# An antibody Fv against bacterial carbonic anhydrase

The target is a bacterial carbonic anhydrase: MSEHQCDALVVCCIDFRFQKYIRDWTDKNLTGKNYDLIGFAGSTKDLDMVLKQIEISVKLHEIKQIVLIHHEDCGAYGVESMPERHAQDLKKAKQEINTKYPEVRVYLYYLHLDGRFEQII

The starting Fv, numbered sequentially along its heavy (H:) and light (L:) chains, with target residues left unprefixed: VH: EVQLVESGAEVKKPGSSVKVSCKASGYTFTDDEIHWVRQAPGQGLEWMGGIDPLDRDTYYAQKFQGRVTITADESTSTAYMELSSLRSEDTAVYYCARVSYDLRGTIDVWGQGTTVTVSS VL: QSALTQPASVSGSLGQSVTISCTGTSSDVGKKMRISWYQQHPGKAPNLMIYEDKRASGVSNRFSGSKSGNTASLTISGLQAEDEADYYCSSLGAHRRQVFGGGTKLTVL

Structure prediction before any mutation:
């Protein structure tokens, strides 16, 4: 069906504190674009599980970009919820996606408790 | 109209470095990647590496790792490729090329090419 | 790393059709092969002609692309003198590596 295409995939944590920030961000930054959404505890922390869902989005919906969002004070990380650990996991996820789906652009963000999106380089 | 305009021809001695610029126009510079491809006289196309100007993530061919540096300046919409420790076999035409995400990682625009001659 | 194999040369007479092949290797396992084609005249930069089965803007409908299994084909119908050039296939590899075939010299007789 030609209607099974969308522009983007957003991957984020299930944490209730951030969902409005994420929706506001997508309304601004993905204006006029359709996107898939994955909410998974710890976002890319369990990368193997998240990659299974990413595969569906790529193959079925032919997405052109993925936005990976981790957040400050993530319960799935517990005491390991440090900015450096989140950045490391985001970069690892990007590397695996670039190997499997090199045509898909990957954006990495760390979402602060005050709602600020910090791009991870 | 999307355009990539490269800097002029260079004549270099072995052991020196060359830095080629690539000025982009006609599109939002951070939307797509700039890659570098060279072609020695009578030879095919050889990929050297590339950069995503948005986050400055870089990719290098193994052959050039340690000798090539690719950078981008968003404020001038310009990418740069610097190749160090030049040898005579580095004599080639150096192309910059736009890798389009809309075309799923296809090169859709090429610069005019910069001839670099390395001779003693 | 992935390799793309092209014939070194092909030839055809004015008004005929020719086909240039581009075959991927087994190192493409697990990846969808998307092939693009570039035309390069002597002393000039390459130009995108075909992306998968679509023509780039401004490219004559005499040029078409197709794919069967691990082999992509560029077909040029109604050969003209200006079609004499080098033709490269290309694909995207892991970590955005650009993979090029060795090139095919087309001679128009």
């Amino acid at each position: 069906m030609s209607e099974h295409q969308c522009d983007a995939l957003v991957v984020c944590c299930i944490d209730f504190r951030f969902q409005k920030y994420i929706r506001d961000w997508t309304d601004k930054n993905l204006t006029g674009k359709n996107y898939d959404l994955i909410g998974f505890a710890g976002s890319t922390k369990d990368l193997d599980m998240v990659l299974k869902q990413i595969e569906i989005s790529v193959k079925l919906h032919e997405i052109k970009q993925i936005v990976l969002i981790h957040h400050e004070d993530c319960g799935a990380y517990g005491v390991e919820s440090m900015p450096e650990r989140h950045a490391q996991d985001l970069k690892k996820a990007k590397q695996e996606i670039n190997t499997k789906y090199p045509e898909v652009r990957v954006y990495l963000y760390y979402l602060h408790l005050d709602g600020r999106f910090e791009q991870i380089i | 109209e999307v355009q990539l305009v490269e800097s002029g021809a260079e004549v270099k001695k072995p052991g020196s470095s060359v830095k080629v610029s690539c000025k982009a126009s006609g599109y939002t510079f951070t939307d797509d990647e700039i890659h570098w491809v060279r072609q020695a006289p009578g030879q095919g196309l050889e990929w050297m590496g590339g950069i995503d100007p948005l986050d400055r993530d870089t990719y290098y061919a193994q052959k050039f790792q340690g000798r090539v540096t690719i950078t981008a300046d968003e404020s001038t919409s310009t990418a740069y490729m610097e190749l160090s420790s030049l040898r005579s076999e580095d004599t080639a035409v150096y192309y910059c090329a736009r890798v389009s995400y809309d075309l799923r990682g296809t090169i859709d625009v090429w610069g005019q090419g910069t001839t670099v001659t390395v001779s003693s | 790393q992935s390799a793309l194999t092209q014939p070194a040369s092909v030839s055809g007479s004015l008004g005929q059709s020719v086909t240039i092949s581009c075959t991927g290797t087994s190192s493409d396992v697990g990846k969808k092969m998307r092939i693009s084609w570039y035309q390069q005249h002597p002393g000039k930069a390459p130009n995108l002609m075909i992306y998968e089965d679509k023509r780039a803007s401004g490219v004559s409908n005499r040029f078409s692309g197709s794919k069967s299994g691990n082999t992509a084909s560029l077909t040029i119908s109604g050969l003209q003198a200006e079609d004499e050039a080098d033709y490269y296939c290309s694909s995207l590899g892991a970590h955005r590596r650009q993979v090029f075939g060795g090139g095919t010299k087309l001679t128009v007789l």

Every structure and effect described here comes from computational prediction rather than measurement.

## The loops around target K94 and R105

As a variant of the starting design, H:L54Q/H:D57E is predicted to bind about equally well. In CDR-H2, H:L54 lies against R105 and Y107, and glutamine keeps only Y107. H:D57 forms a salt bridge with K94 on a target helix, whereas the longer glutamate just grazes K94 and N98. Elsewhere, H:D31 and L:H95 lose hydrogen bonds, while H:Y101 gains one to R105 and settles against E103 and V104. The gains may offset the losses, and the starting design remains the current lead.

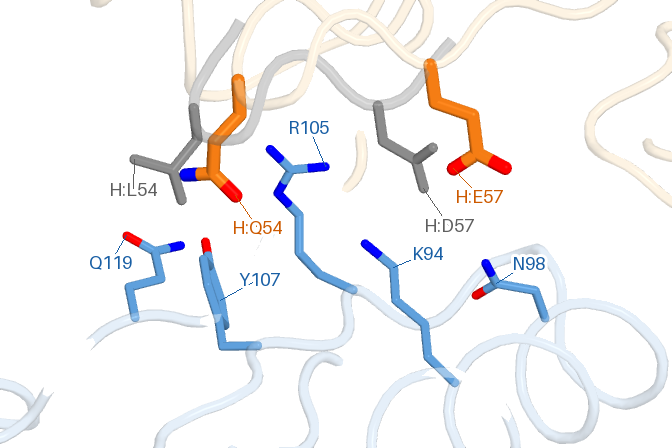
H:L54Q/H:D57E near K94, N98, R105 and Y107, with old side chains in gray, new ones in orange and target residues in blue. The close-ups each come from a single predicted structure, whose polar contacts are dashed; the text counts only contacts that most of the models share.

If we introduce H:D31Y/H:D55F/H:D102G, we see far looser predicted binding. In the lead, H:D31 and H:D102 make backbone hydrogen bonds to R105 and K64, and H:D55 pairs with K94 while resting on I121. The variant cannot be placed reliably, so its contacts are unknown. Removing three acids that face basic residues is plausibly costly, but no single swap can be blamed.

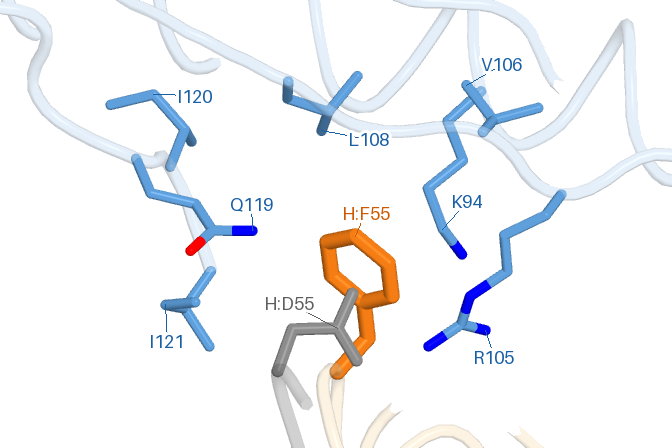
H:D55F among target residues including K94, R105, Q119 and I121.

The next step is H:Y101W, and its computed consequence for complex formation is a gain. The tyrosine in CDR-H3 lies against R105 alone, while tryptophan spreads across E103, V104 and R105, where a target loop runs into a strand. That broader contact probably outweighs H:L54 slipping off R105. This variant becomes the current lead.

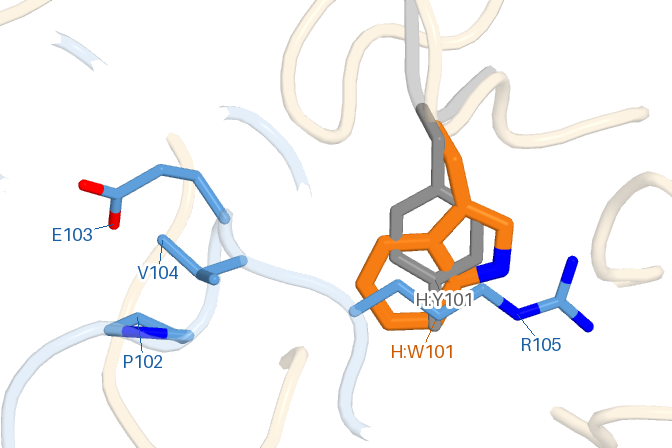
H:Y101W beside target P102, E103, V104 and R105.

The H:D31P/H:L54I/L:R96N variant looks, in the prediction, like a far worse binder than the current lead. Beforehand, H:D31 bonds to R105 through its backbone, H:L54 sits on Y107, and L:R96 just brushes P102. Afterward there is no dependable arrangement to inspect. Proline could distort the CDR-H1 backbone, though either of the other swaps could be responsible.

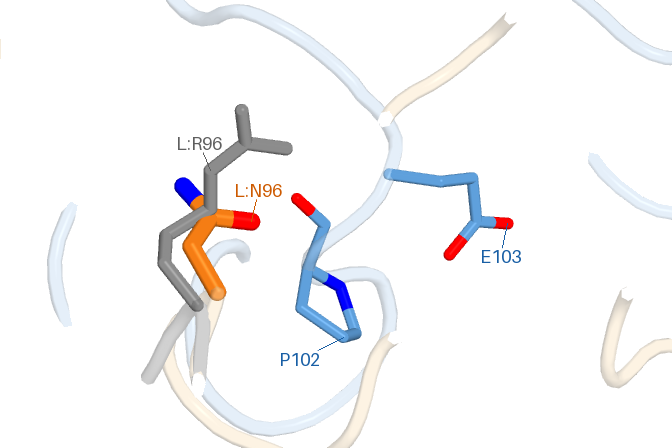
L:R96N near target P102 and E103, with the variant laid onto the earlier design's pose.

## The target loops at E62 and E103, and their surroundings

Against the target, L:R34Y is predicted to perform on par with the current lead. This CDR-L1 arginine forms a salt bridge with E62, and tyrosine instead leans on E103. A close approach between the positive charges of H:R104 and K64 also disappears. The salt bridge seems replaceable here, but the trade offers no clear advantage and is not kept.

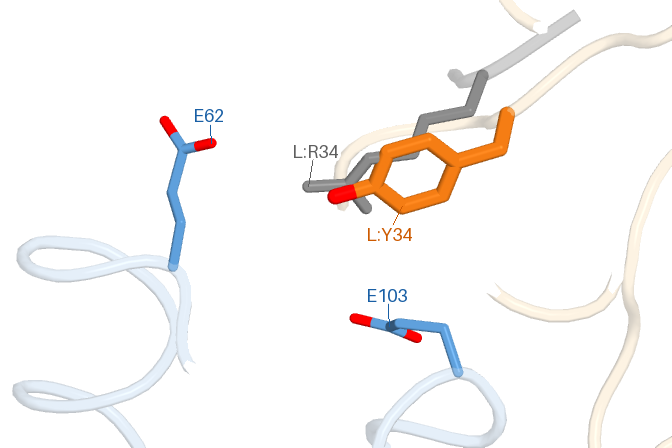
L:R34Y with target E62 and E103.

As a variant of the current lead, H:T30W/L:R34H is a weaker predicted binder. Tryptophan in CDR-H1 preserves the threonine's backbone hydrogen bond to R105. Histidine, like the tyrosine before it, exchanges the E62 salt bridge for contact with E103, while H:R104 leaves K64 and pairs with E103. Since tyrosine gives up the same bridge without evident cost, that loss alone is an unlikely explanation. The tryptophan's bulk or the shift of H:R104 may matter.

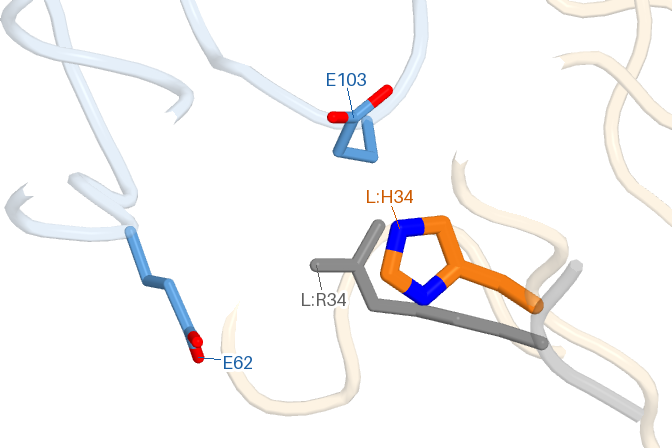
L:R34H with target E62 and E103.

With H:T30Y/H:D31W/L:H95Q, we see far looser binding in the model. The lead uses both CDR-H1 backbones to hold R105, and L:H95 in CDR-L3 rests on T99 in a target helix. The variant finds no convincing position on the target. Two adjacent aromatics might crowd R105, but their effect cannot be separated from that of the light-chain swap.

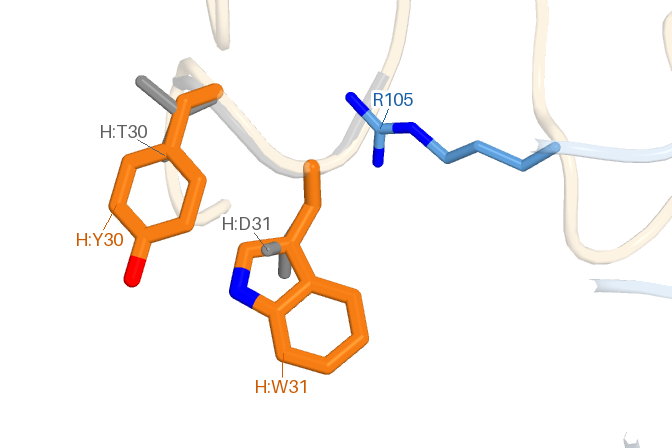
H:T30Y/H:D31W near target R105, with the variant laid onto the earlier design's pose.

For H:R104S, the computed consequence is a loss. This CDR-H3 arginine donates hydrogen bonds to the backbone of E62 and I63 and lies along E62, K64 and E103, spanning two target loops. Serine scarcely reaches E103. The H:D102 hydrogen bond to K64 and the L:K32 salt bridge to E62 go too, suggesting that arginine organizes this patch well enough to repay sitting near the positive K64.

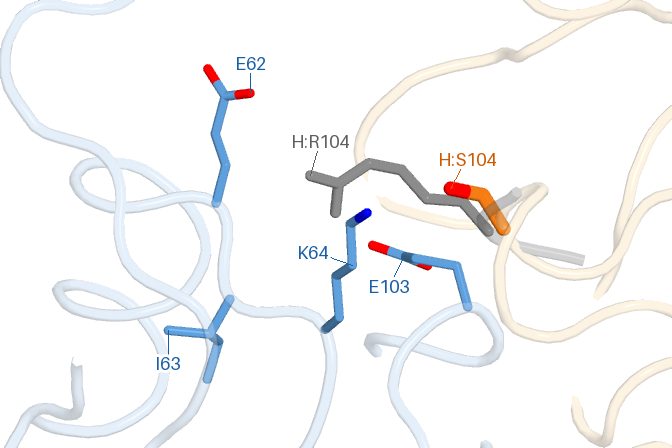
H:R104S with target E62, I63, K64 and E103.

The L:R96M variant looks like a far worse binder in the prediction. Both arginine and methionine only skim P102, so the direct contacts do not explain the size of the drop. Neighboring L:H95 loses its contact with T99, and H:R104 no longer sits close to the charge of K64. The arginine may help position CDR-L3 or contribute longer-range electrostatics.

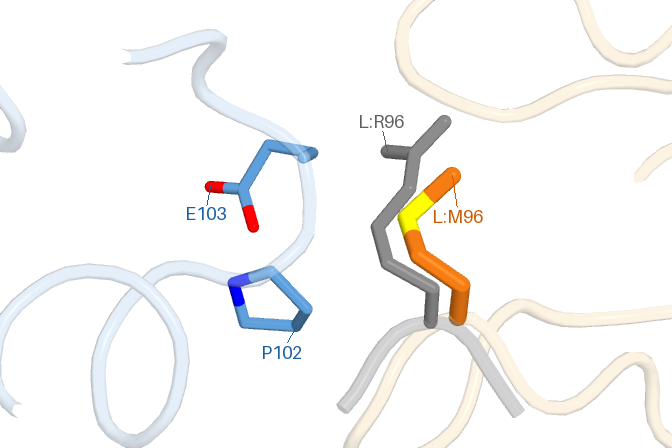
L:R96M beside target P102 and E103.

## The target strand at R105 and its flanks

Against the target, H:D31N/H:D55I is predicted to perform far worse than the current lead, which still carries only H:Y101W. Asparagine retains the backbone hydrogen bond to R105. Isoleucine, however, replaces the K94 salt bridge and the I121 contact with glancing approaches to K94, V106, Y107, Q119 and I121. L:K32 also loses its bridge to E62. The missing carboxylate at H:55 is the likelier cause, although this step does not isolate it.

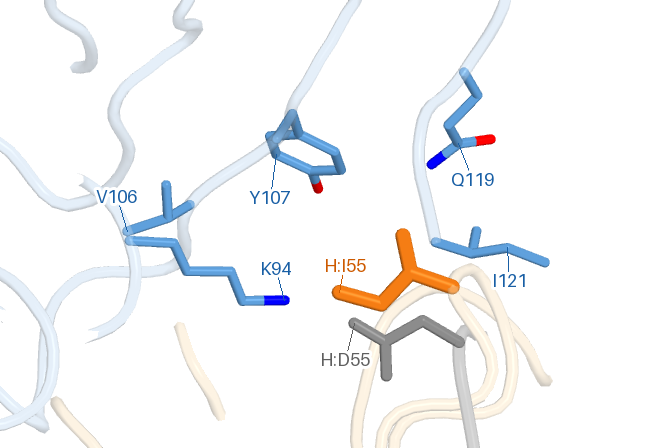
H:D55I among target K94, V106, Y107, Q119 and I121.

As a variant of the current lead, H:W101F/L:H95G is a stronger predicted binder. Phenylalanine covers the same E103, V104 and R105 as tryptophan, so the larger ring appears unnecessary. Glycine gives up the histidine's contact with T99 and makes no lasting contact of its own. H:L54 reaches I121, H:D57 loses its salt bridge to K94, and L:R96 comes near the like charge of R105. These mixed changes do not readily explain the gain, and both swaps go forward without either taking the credit.

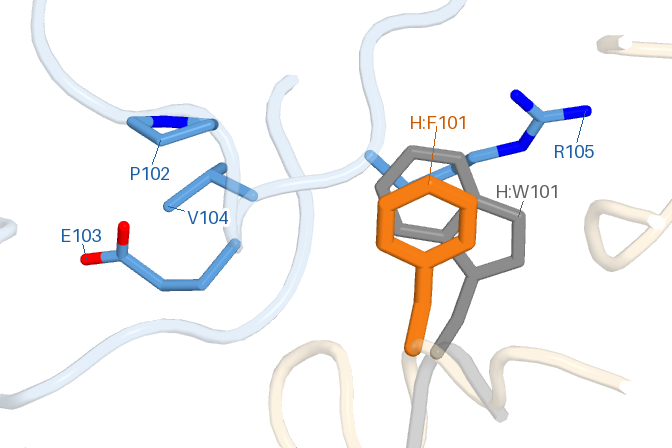
H:W101F beside target P102, E103, V104 and R105.

If we add H:D31E/H:V99Q/H:D102E, we see tighter modelled binding. H:E31 keeps the backbone bond to R105, and H:99 makes no sustained target contact as either valine or glutamine. H:E102 keeps its backbone bond to K64 and adds a salt bridge, presumably because the extra methylene brings its carboxylate within reach. H:L54 also regains R105. The new bridge is an attractive explanation, though untested alone, and all three swaps enter the current lead.

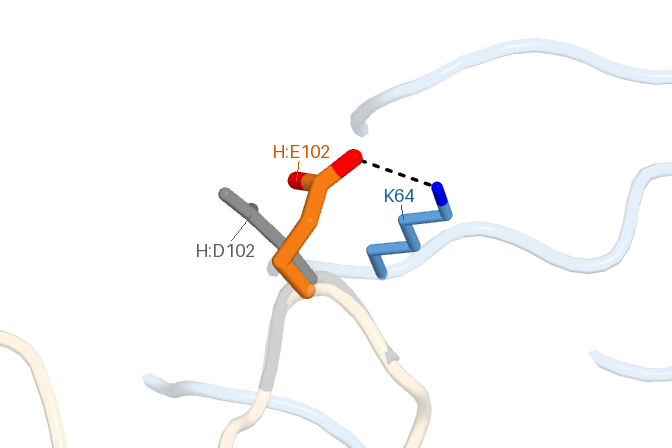
H:D102E with target K64.

For H:R104K, the computed consequence is a large loss. Lysine preserves the salt bridge to E62 and the contact with E103, but lacks arginine's hydrogen bond to the E62 backbone and its close fit against E62 and K64. H:E102 loses its backbone bond to K64, and H:L54 leaves I121. Taken with the serine result, this suggests that charge alone is insufficient and that the site favors the flat guanidinium group with its several hydrogen-bond donors.

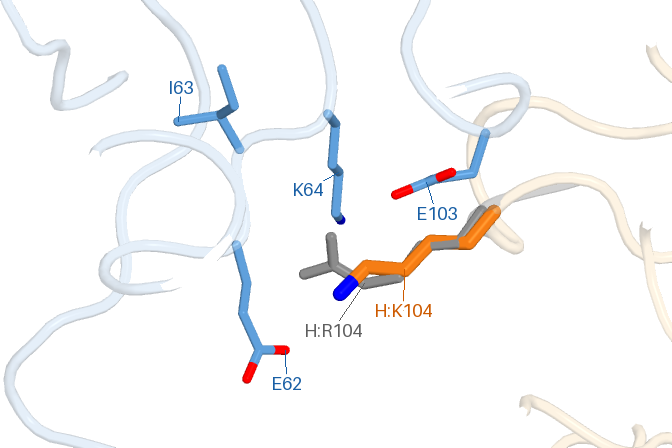
H:R104K with target E62, I63, K64 and E103.

The H:E33L variant looks, in the prediction, like a better binder than the current lead. This CDR-H1 glutamate has no persistent target contact, and leucine only grazes R105. Farther off, L:G95 gains a backbone-to-backbone hydrogen bond with T99 and L:R96 settles against N98, while L:R96 loses its bond to the P102 backbone and H:R104 leaves E103. The benefit is probably indirect, perhaps from removing a charge that is costly to bury, and the swap is kept.

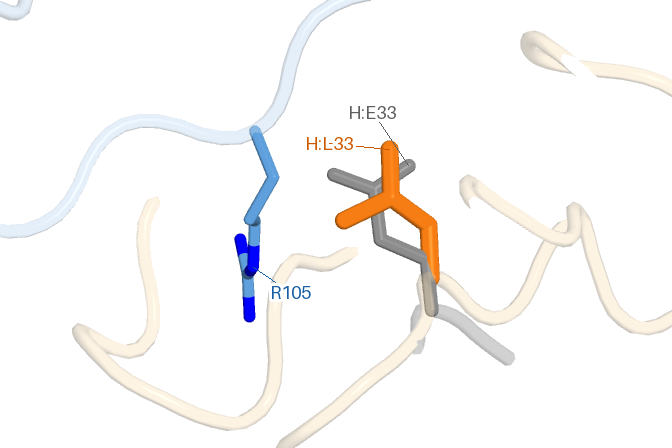
H:E33L near target R105.

## The interface as a whole

The best design carries H:D31E/H:E33L/H:V99Q/H:Y101F/H:D102E/L:H95G. It is predicted to bind far better than the start, and its interface is modelled with confidence.

Its sequence is: VH: EVQLVESGAEVKKPGSSVKVSCKASGYTFTEDLIHWVRQAPGQGLEWMGGIDPLDRDTYYAQKFQGRVTITADESTSTAYMELSSLRSEDTAVYYCARQSFELRGTIDVWGQGTTVTVSS VL: QSALTQPASVSGSLGQSVTISCTGTSSDVGKKMRISWYQQHPGKAPNLMIYEDKRASGVSNRFSGSKSGNTASLTISGLQAEDEADYYCSSLGAGRRQVFGGGTKLTVL

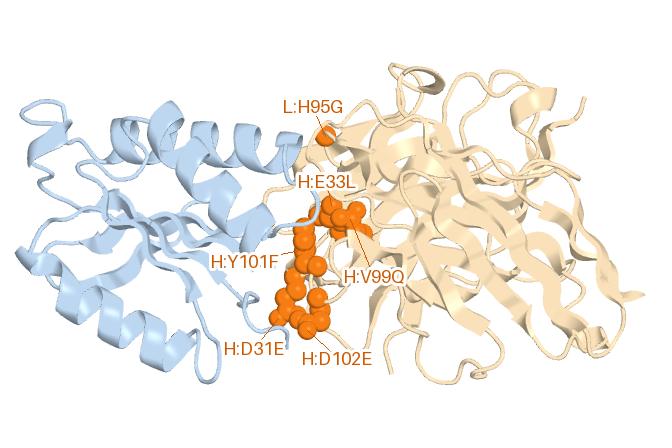
The whole final complex, with the target in pale blue, the binder in pale orange and side chains that differ from the start as orange spheres.

The predictions favor a binder that surrounds R105, with backbone hydrogen bonds from H:30 and H:31, a salt bridge from H:D52, and an aromatic ring at H:101 that also covers E103 and V104. Nearby, they prefer leucine to glutamate at H:33, and H:L54 provides nonpolar contact with Y107 and I121. The target's lysines appear to want acids, with H:D55 facing K94 and H:E102 facing K64, while the bridge from H:57 seems dispensable.

At the E62 loop, the predictions favor arginine at H:104, supported by L:K32 and L:R34, although the latter tolerates tyrosine. In CDR-L3, they favor arginine at L:96 and accommodate glycine at L:95, with L:L92 lying on P102 and E103.

The clearest swaps to avoid are serine or lysine at H:104 and methionine at L:96. Hydrophobic replacements for H:D55, bulky aromatics at H:30 or H:31, and proline at H:31 also accompany weaker predicted binding, though each appears only alongside other swaps.